# Point mutations in a minibinder against a Hymenobacter anti-anti-sigma factor

The target is an anti-anti-sigma factor from Hymenobacter, or possibly one domain of it. Its binding site is mostly helical, with nonpolar side chains lying among polar and charged ones.

Target sequence: MDILKLSQPNVFVVSLRGKCEGEQGAKQLVDLLREATQKQAGTLWLLCQELTAIDFRAQQALLRHLPFLQQARIKLTLCGLQPAVQRQFEASGLNTLISLLPSEAYKGPRPILR

Starting minibinder, 92 residues: MISKEDVKKKLEVARKTGMEVYRPLGGDPEDFEEFLNEYYDKIVEGLAGEKLESLDAVFNKASKKVGKISPEGRAFLFTTAMVVWFEIEKEQ

In silico complex, binder last:
């Protein structure tokens, strides 16, 4: 999975591209969540317009870290999920625990690969 | 292959630890325990005698026996499957 990052005051914005799968996808996701905590970001935005898959191993990693984000007072929001990825979250029920919003919900600058 | 007794042991671990996931998220631990009590026998039936080689296998085989449940119930089942899979991994 390709990851693009943008840090702003109190906001960490990350664009996810490709497939978040297997041990590598889960590790990449955990590293992002830990980085948000280290930055003491009040809000973490995951921009998912180019995310094409998120398997149960990656979703497990996300579920395990939700309490740590709450303890760190980090609001996690996923934006712009493709229909196939939305269905993957619905299969596990994690759509009931995670804020999932349309692409338009994020109005700030987007990460750019350079 | 996992025995029925081993499944039950792992479900008791899930009963104790599943609340640790939901309590910090503002969930009611009694809702998780009520879910687990309601679907206990079906989860045991779905897992006993199976080769459980991944979280996917645990969740999918339990889901097949549990059947249609609410979105919240799927999250409870996924949490249950996560704990069961962790307990299996510890033994390897």
């Amino acid at each position: 999975m390709d990851i693009l990052k943008l840090s702003q005051p109190n906001v960490f914005v990350v664009s996810l591209r490709g497939k978040c799968e297997g041990e590598q996808g889960a590790k990449q996701l955990v590293d992002l969540l830990r980085e948000a905590t280290q930055k003491q970001a009040g809000t973490l935005w995951l921009l998912c317009q180019e995310l094409t898959a998120i398997d149960f191993r990656a979703q497990q990693a996300l579920l395990r870290h939700l309490p740590f984000l709450q303890q760190a007072r980090i609001k996690l929001t996923l934006c712009g999920l493709q229909p196939a990825v939305q269905r993957q979250f619905e299969a596990s029920g994690l759509n009931t625990l995670i804020s999932l919003l349309p692409s338009e919900a994020y109005k700030g600058p987007r990460p750019i690969l350079r | 292959m996992i025995s029925k007794e081993d499944v039950k042991k792992k479900l008791e671990v899930a009963r104790k630890t599943g609340m640790e996931v939901y309590r910090p998220l503002g969930g009611d631990p009694e809702d998780f325990e009520e879910f687990l009590n309601e679907y206990y026998d079906k989860i045991v039936e779905g897992l006993a005698g199976e080769k459980l080689e991944s979280l996917d296998a645990v969740f999918n085989k339990a889901s097949k026996k549990v059947g249609k449940i609410s979105p919240e119930g799927r999250a409870f089942l996924f949490t249950t499957a996560m704990v069961v899979w962790f307990e299996i991994e510890k033994e390897q």

The site includes the target's Phe56, Gln60, Leu63, Arg64, Leu66 and Pro67, along with much of the stretch from Glu90 to Leu97. Binder helices 1, 3 and 4 face it. All structures here are computed, and every statement about binding is a prediction drawn from them, not a measurement.

Each mutant is compared with the parent, the best design so far, and replaces it only if predicted affinity increases.

## Mutant 1: L25F

What happens when Leu25, in binder helix 1, becomes phenylalanine?

Result: Predicted affinity decreases. Leu25 rests against the target's Leu66 in the parent, whereas the mutant cannot be placed reliably on the target. Both side chains are nonpolar, so the difficulty may be the size and flat shape of the ring.

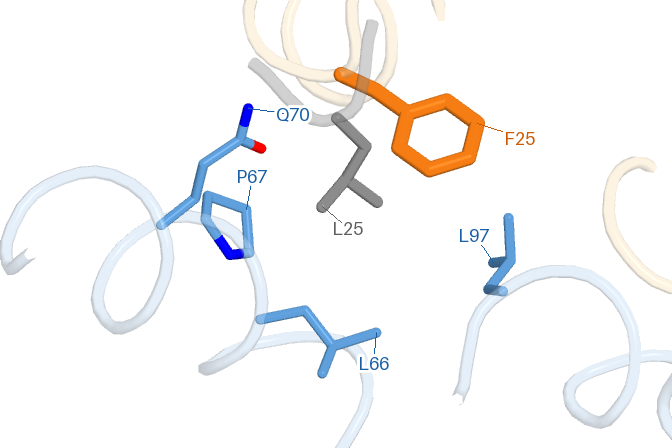
L25F overlaid on the parent's pose, with the old side chain in gray, the new one in orange, and target Leu66, Pro67, Gln70 and Leu97 in blue. These views use one predicted model apiece and draw its polar contacts as dashes; the description keeps to bonds found in a majority of the models.

## Mutant 2: A75T

How does the binder fare with threonine in place of Ala75 in helix 4?

Result: Predicted affinity decreases sharply. Ala75 lies against target Gly93, close enough for its backbone to hydrogen-bond with that of target Ser92. The mutant has no dependable bound model, but a branched side chain plausibly prevents so close an approach.

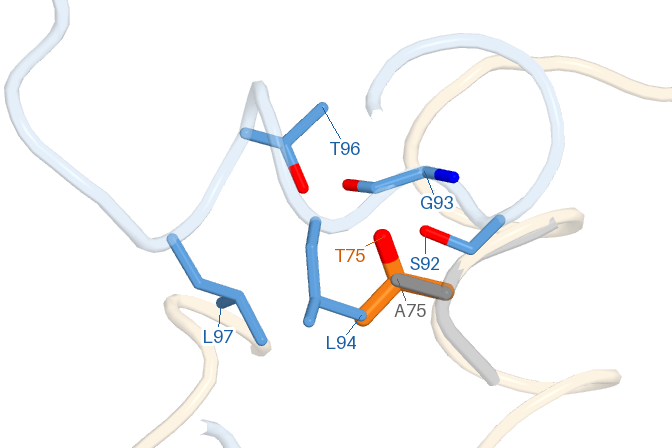
A75T superimposed on the parent's pose, beside target Ser92, Gly93, Leu94, Thr96 and Leu97.

## Mutant 3: G27Y

What does tyrosine do in place of Gly27, in the loop after binder helix 1?

Result: Predicted affinity increases greatly, and this mutant becomes the parent. Gly27 has no lasting contact with the target. Tyr27 reaches target Leu97 and forms a hydrogen bond to the backbone of target Thr96, while binder Val21 loses touch with target Leu63. Covering a nonpolar leucine with an aromatic ring, perhaps helped by the hydrogen bond, seems to outweigh that loss.

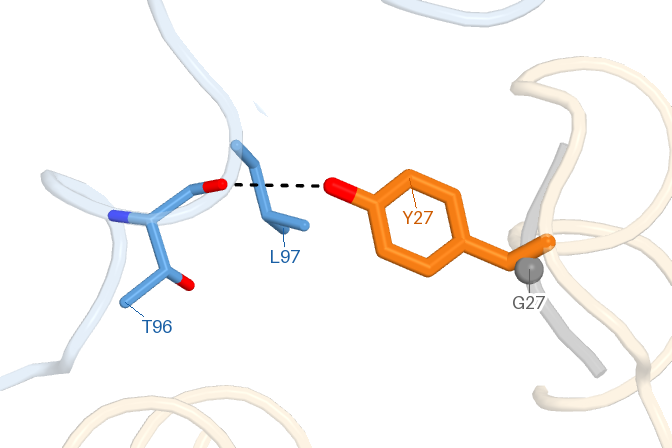
G27Y with target Thr96 and Leu97.

## Mutant 4: F78W

What follows from enlarging Phe78, in binder helix 4, to tryptophan?

Result: There is a large decrease in predicted affinity. Phe78 sits at the center of the site, among target Phe56, Gln59, Gln60, Leu63, Ser92 and Leu94. With tryptophan, the binder's position becomes uncertain, suggesting that this pocket has little room for a second ring.

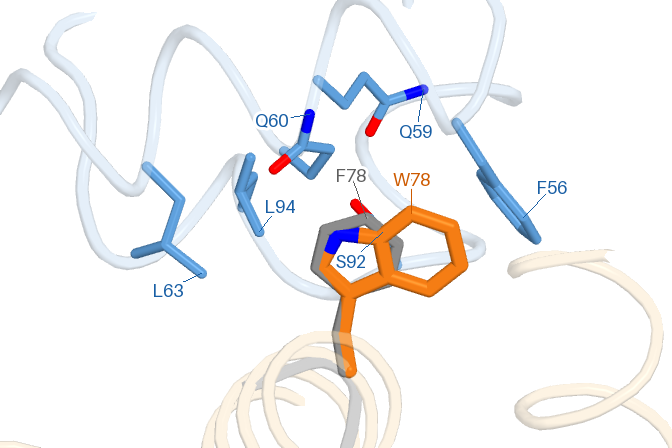
F78W laid over the parent's pose, among target Phe56, Gln59, Gln60, Leu63, Ser92 and Leu94.

## Mutant 5: F59H

How does histidine compare with Phe59 in binder helix 3?

Result: Predicted affinity decreases steeply. Phe59 touches both Phe56 and Ala91 of the target, while His59 keeps only the contact with Phe56. The smaller, more polar ring is probably a poorer cover for this nonpolar patch.

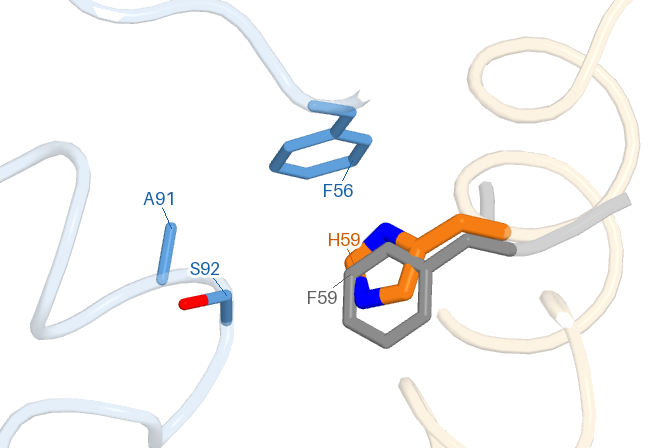
F59H next to target Phe56, Ala91 and Ser92.

## Mutant 6: P24K

What is the effect of exchanging Pro24, in binder helix 1, for lysine?

Result: Predicted affinity increases, so the parent is now P24K/G27Y. Both residues lie against target Pro67, and the contacts alone do not explain the gain. Lysine may suit the helical backbone better than proline while its long carbon chain preserves the contact.

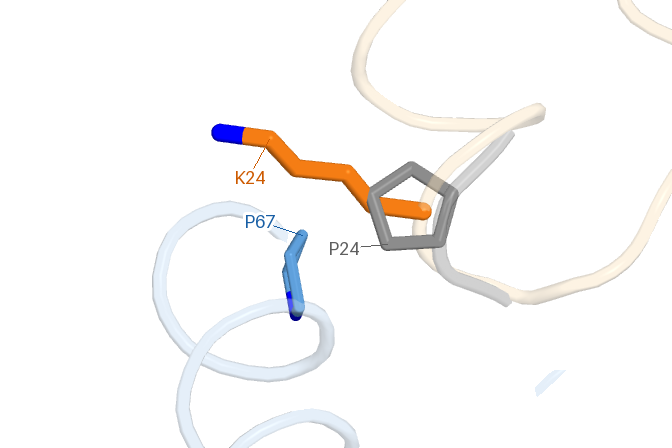
P24K beside target Pro67.

## Mutant 7: D56N

What if Asp56, in binder helix 3, becomes its neutral counterpart, asparagine?

Result: The mutation strongly decreases predicted affinity. Binder Asp56 leans on target Phe56 in the parent, and the mutant yields no trustworthy complex. The aspartate has no modeled salt bridge or hydrogen bond with the target, so the contacts leave this large effect unexplained.

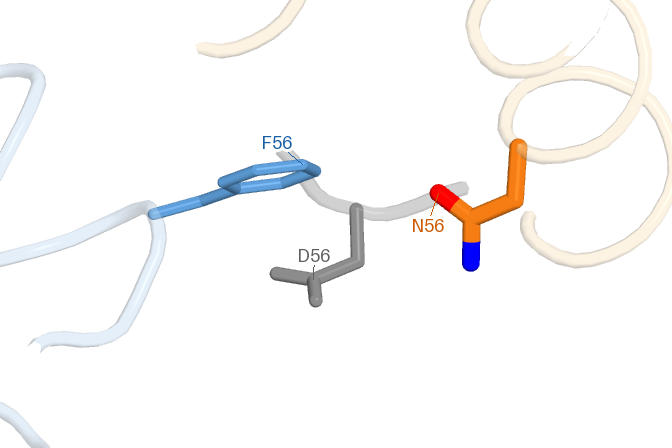
D56N overlaid on the parent's pose, near target Phe56.

## Mutant 8: A75Y

What comes of putting tyrosine in place of Ala75 in binder helix 4?

Result: Predicted affinity decreases by a wide margin. In this parent, Ala75 touches target Gly93 and Leu97 and keeps its backbone hydrogen bond with target Ser92. Tyrosine, like threonine, leaves the binding arrangement unresolved. Two such different replacements share greater bulk, which points to a shortage of space.

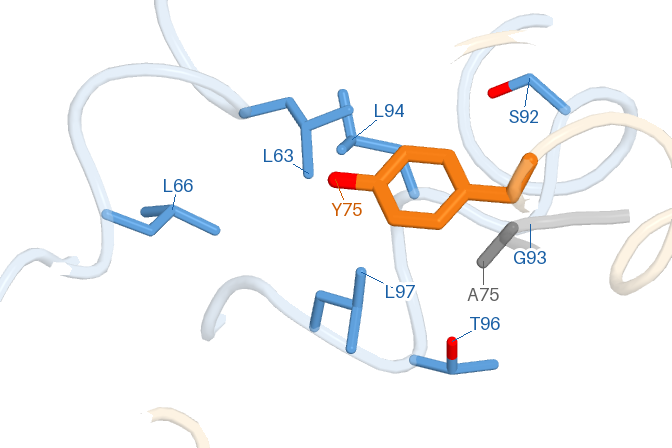
A75Y among target Leu63, Leu66, Ser92, Gly93, Leu94, Thr96 and Leu97.

## Mutant 9: L25I

How does the binder respond when Leu25 in helix 1 becomes its isomer, isoleucine?

Result: Predicted affinity is essentially unchanged, and the parent stays. Ile25 keeps leucine's contacts with target Leu66 and Pro67 and also reaches target Leu97. The hydrogen bond from binder Tyr27 to the target's Thr96 backbone, absent in this parent, reappears. These added contacts bring no clear advantage.

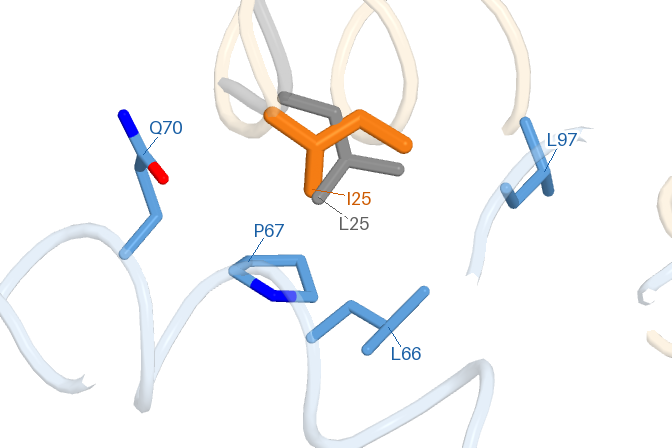
L25I with target Leu66, Pro67, Gln70 and Leu97.

## Mutant 10: F59L

What happens with leucine instead of Phe59 in binder helix 3?

Result: A large decrease in predicted affinity follows. The parent's ring spans target Phe56 and Ala91, but the leucine mutant has no well-defined placement. Taken with F59H, this suggests that the position needs both the size and the nonpolar ring face of phenylalanine.

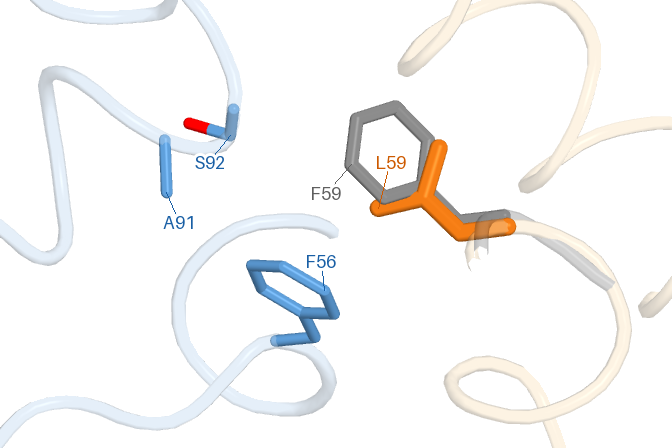
F59L superimposed on the parent's pose, with target Phe56, Ala91 and Ser92.

## Mutant 11: R74L

What does replacing Arg74, in binder helix 4, with leucine do?

Result: It decreases predicted affinity greatly. Arg74 donates a hydrogen bond to the backbone of target Glu90. Leucine's short, nonpolar side chain cannot do so, which may be why no convincing bound structure emerges.

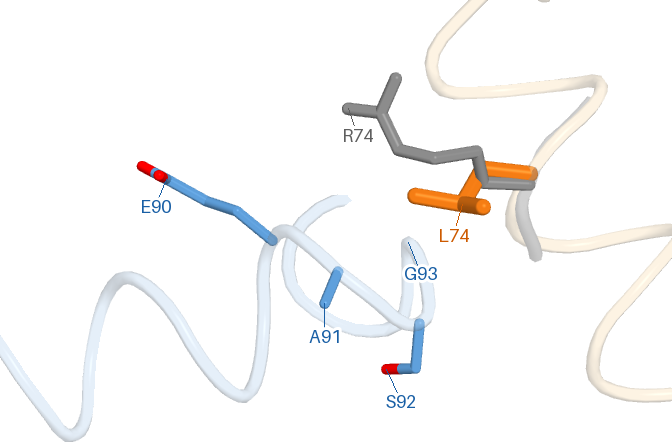
R74L laid over the parent's pose, beside target Glu90, Ala91, Ser92 and Gly93.

## Mutant 12: F78W

How does tryptophan at position 78 of binder helix 4 fare now that the parent carries P24K?

Result: Once again, predicted affinity decreases sharply. Phe78 still occupies the pocket between the target's Phe56-to-Leu63 stretch and its Ser92 and Leu94, and the mutant again cannot be positioned with confidence. The mutation in helix 1 apparently does nothing to relieve the likely crowding.

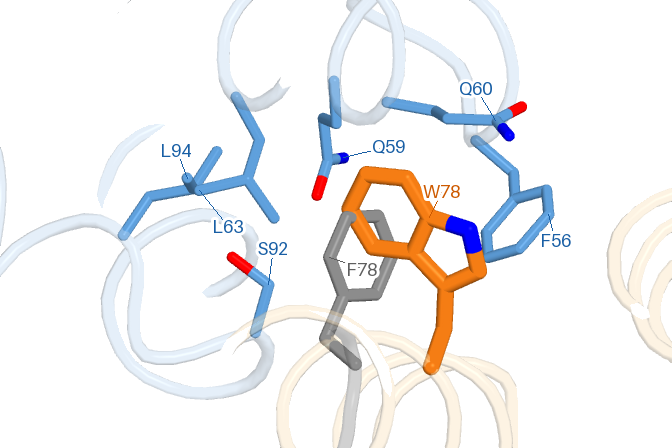
F78W among target Phe56, Gln59, Gln60, Leu63, Ser92 and Leu94.

## Mutant 13: T79S

What is the effect of changing Thr79, in binder helix 4, to serine?

Result: Predicted affinity decreases markedly. Thr79 touches target Leu63, while the serine mutant's fit is uncertain. Serine keeps the hydroxyl but lacks the methyl group, so that small nonpolar piece may matter, either against the leucine or within the binder's own fold.

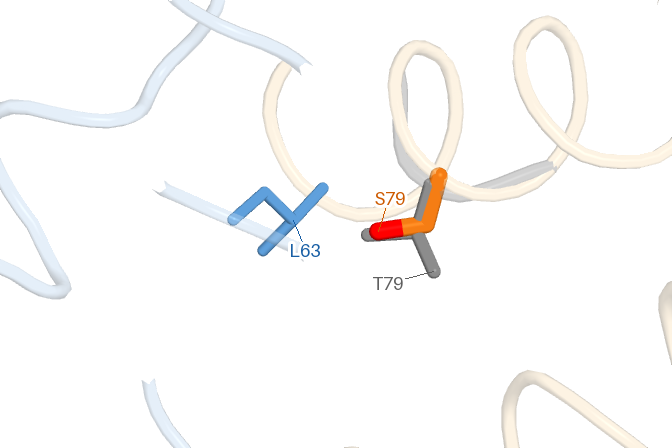
T79S next to target Leu63.

## Mutant 14: M82R

What if arginine takes the place of Met82 in binder helix 4?

Result: The mutant shows a steep decrease in predicted affinity. Met82 lies across target Gln60 and Leu63, and no reliable complex is obtained with arginine. A positive charge is probably ill suited to covering a leucine, especially with the target's own Arg64 nearby.

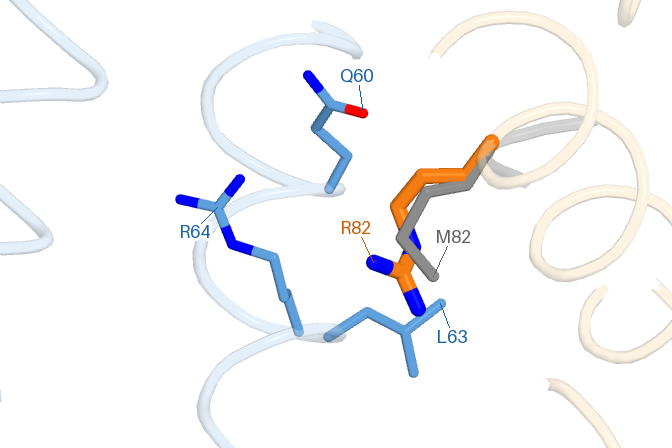
M82R overlaid on the parent's pose, with target Gln60, Leu63 and Arg64.

## Mutant 15: F86E

What if glutamate replaces Phe86, farther along binder helix 4?

Result: Predicted affinity increases, making P24K/G27Y/F86E the parent. Phe86 touches target Gln60 and Arg64 in the starting design but has no consistent contact just before this mutation. Glu86 forms a hydrogen bond with Gln60 and a salt bridge with Arg64, a likely source of the gain at this polar edge.

There are possible costs elsewhere: binder Glu89 comes near the like-charged target Glu23, and binder Phe59 loses contact with target Ala91.

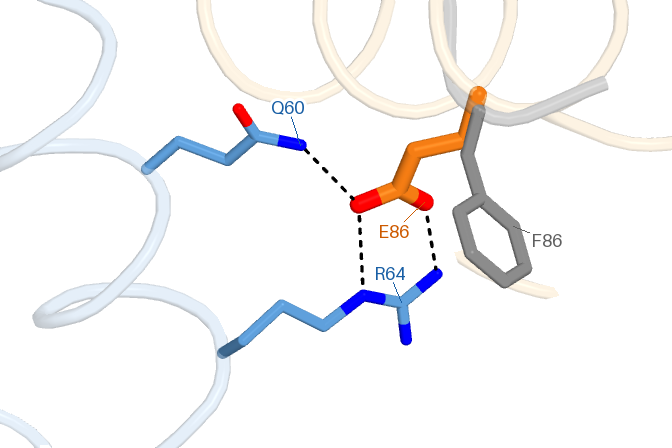
F86E with target Gln60 and Arg64.

## Mutant 16: L25I

How does isoleucine at position 25 of binder helix 1 compare with leucine once F86E is present?

Result: Predicted affinity holds about level, so Leu25 is retained. Either side chain meets target Leu66 and Pro67, and the mutant again restores the hydrogen bond between binder Tyr27 and the backbone of target Thr96. The position appears to accept either aliphatic shape more readily than a phenylalanine ring.

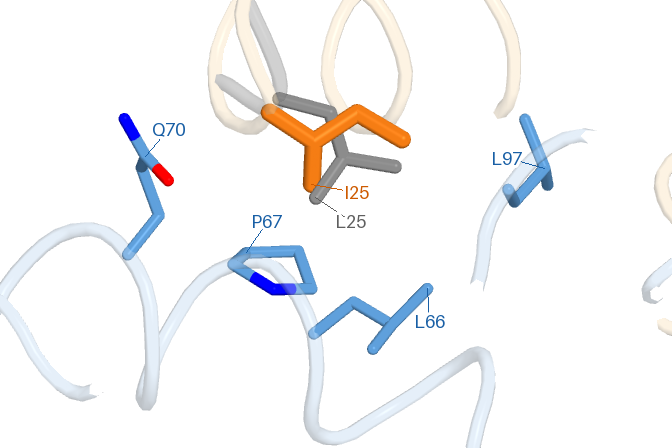
L25I beside target Leu66, Pro67, Gln70 and Leu97.

## Mutant 17: Y22F

What happens when Tyr22, in binder helix 1, becomes phenylalanine?

Result: There is no appreciable change in predicted affinity, and the parent keeps Tyr22. Both rings rest on target Leu97, which suggests that the hydroxyl contributes little. Binder Phe59 regains its contact with target Ala91 without evident benefit.

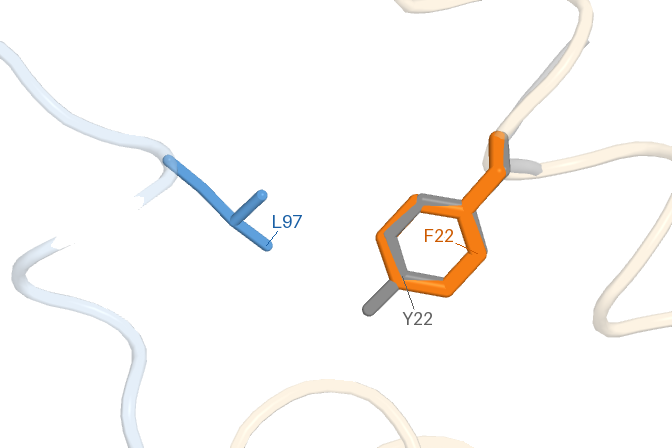
Y22F next to target Leu97.

## Mutant 18: D56T

How does threonine fare in place of Asp56 in binder helix 3?

Result: Predicted affinity stays about the same, and the mutation is not carried forward. Thr56 touches target Phe56 as aspartate does, and binder Phe59 again picks up target Ala91. A negative charge therefore seems unnecessary here, at least in this parent. Why asparagine fares so differently in an earlier parent remains unclear.

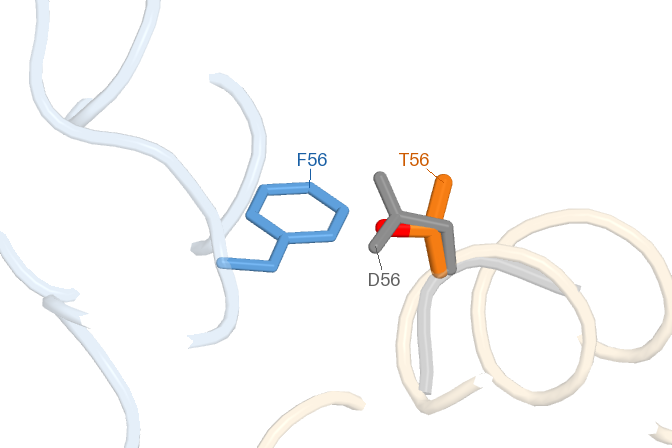
D56T beside target Phe56.

## Mutant 19: F78I

What follows from exchanging Phe78, in binder helix 4, for isoleucine?

Result: Predicted affinity decreases greatly. Phe78 contacts target Phe56, Gln59, Gln60, Leu63, Ser92 and Leu94, whereas the mutant settles into no dependable arrangement. The smaller, branched isoleucine probably underfills a pocket that tryptophan seems to overfill.

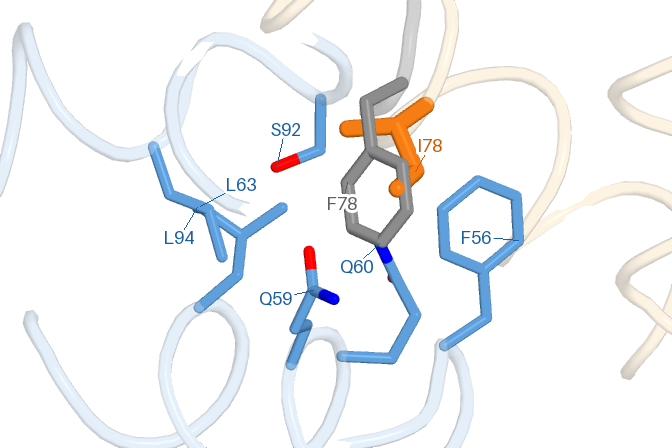
F78I among target Phe56, Gln59, Gln60, Leu63, Ser92 and Leu94.

## The design carrying P24K/G27Y/F86E

Which design ranks highest overall? It is P24K/G27Y/F86E, with a large increase in predicted affinity over the starting binder and a confidently modeled interface.

Final sequence: MISKEDVKKKLEVARKTGMEVYRKLGYDPEDFEEFLNEYYDKIVEGLAGEKLESLDAVFNKASKKVGKISPEGRAFLFTTAMVVWEEIEKEQ

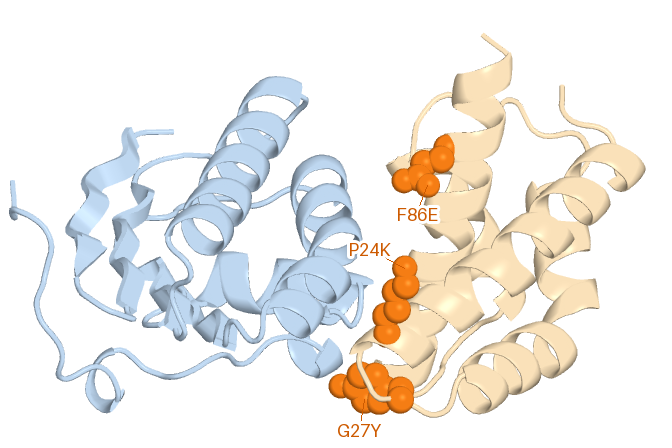
The whole final complex, with the target in pale blue, the binder in pale orange, and the side chains of P24K/G27Y/F86E as orange spheres.

## What does this target want from a binder?

The predictions favor a closely fitted, largely nonpolar center on binder helix 4. Phe78 fills the main pocket, Thr79 and Met82 cover target Leu63, and a small Ala75 lets the helix approach target Ser92 and Gly93. Beside them, binder Arg74 supplies a hydrogen bond to the target's Glu90 backbone, and Phe59 on helix 3 sets an aromatic ring against target Phe56.

The predicted gains lie around this center: tyrosine at binder position 27 to cover target Leu97, lysine rather than proline at 24, and glutamate at 86 to pair with target Gln60 and Arg64. There is some latitude for tyrosine or phenylalanine at binder position 22, leucine or isoleucine at 25, and aspartate or threonine at 56.

The predictions disfavor added bulk at binder position 75, a larger or smaller side chain at 78, histidine or leucine at 59, leucine at 74, arginine at 82 and phenylalanine at 25. Even mutations that look conservative, such as T79S and D56N, can greatly decrease predicted affinity for this target.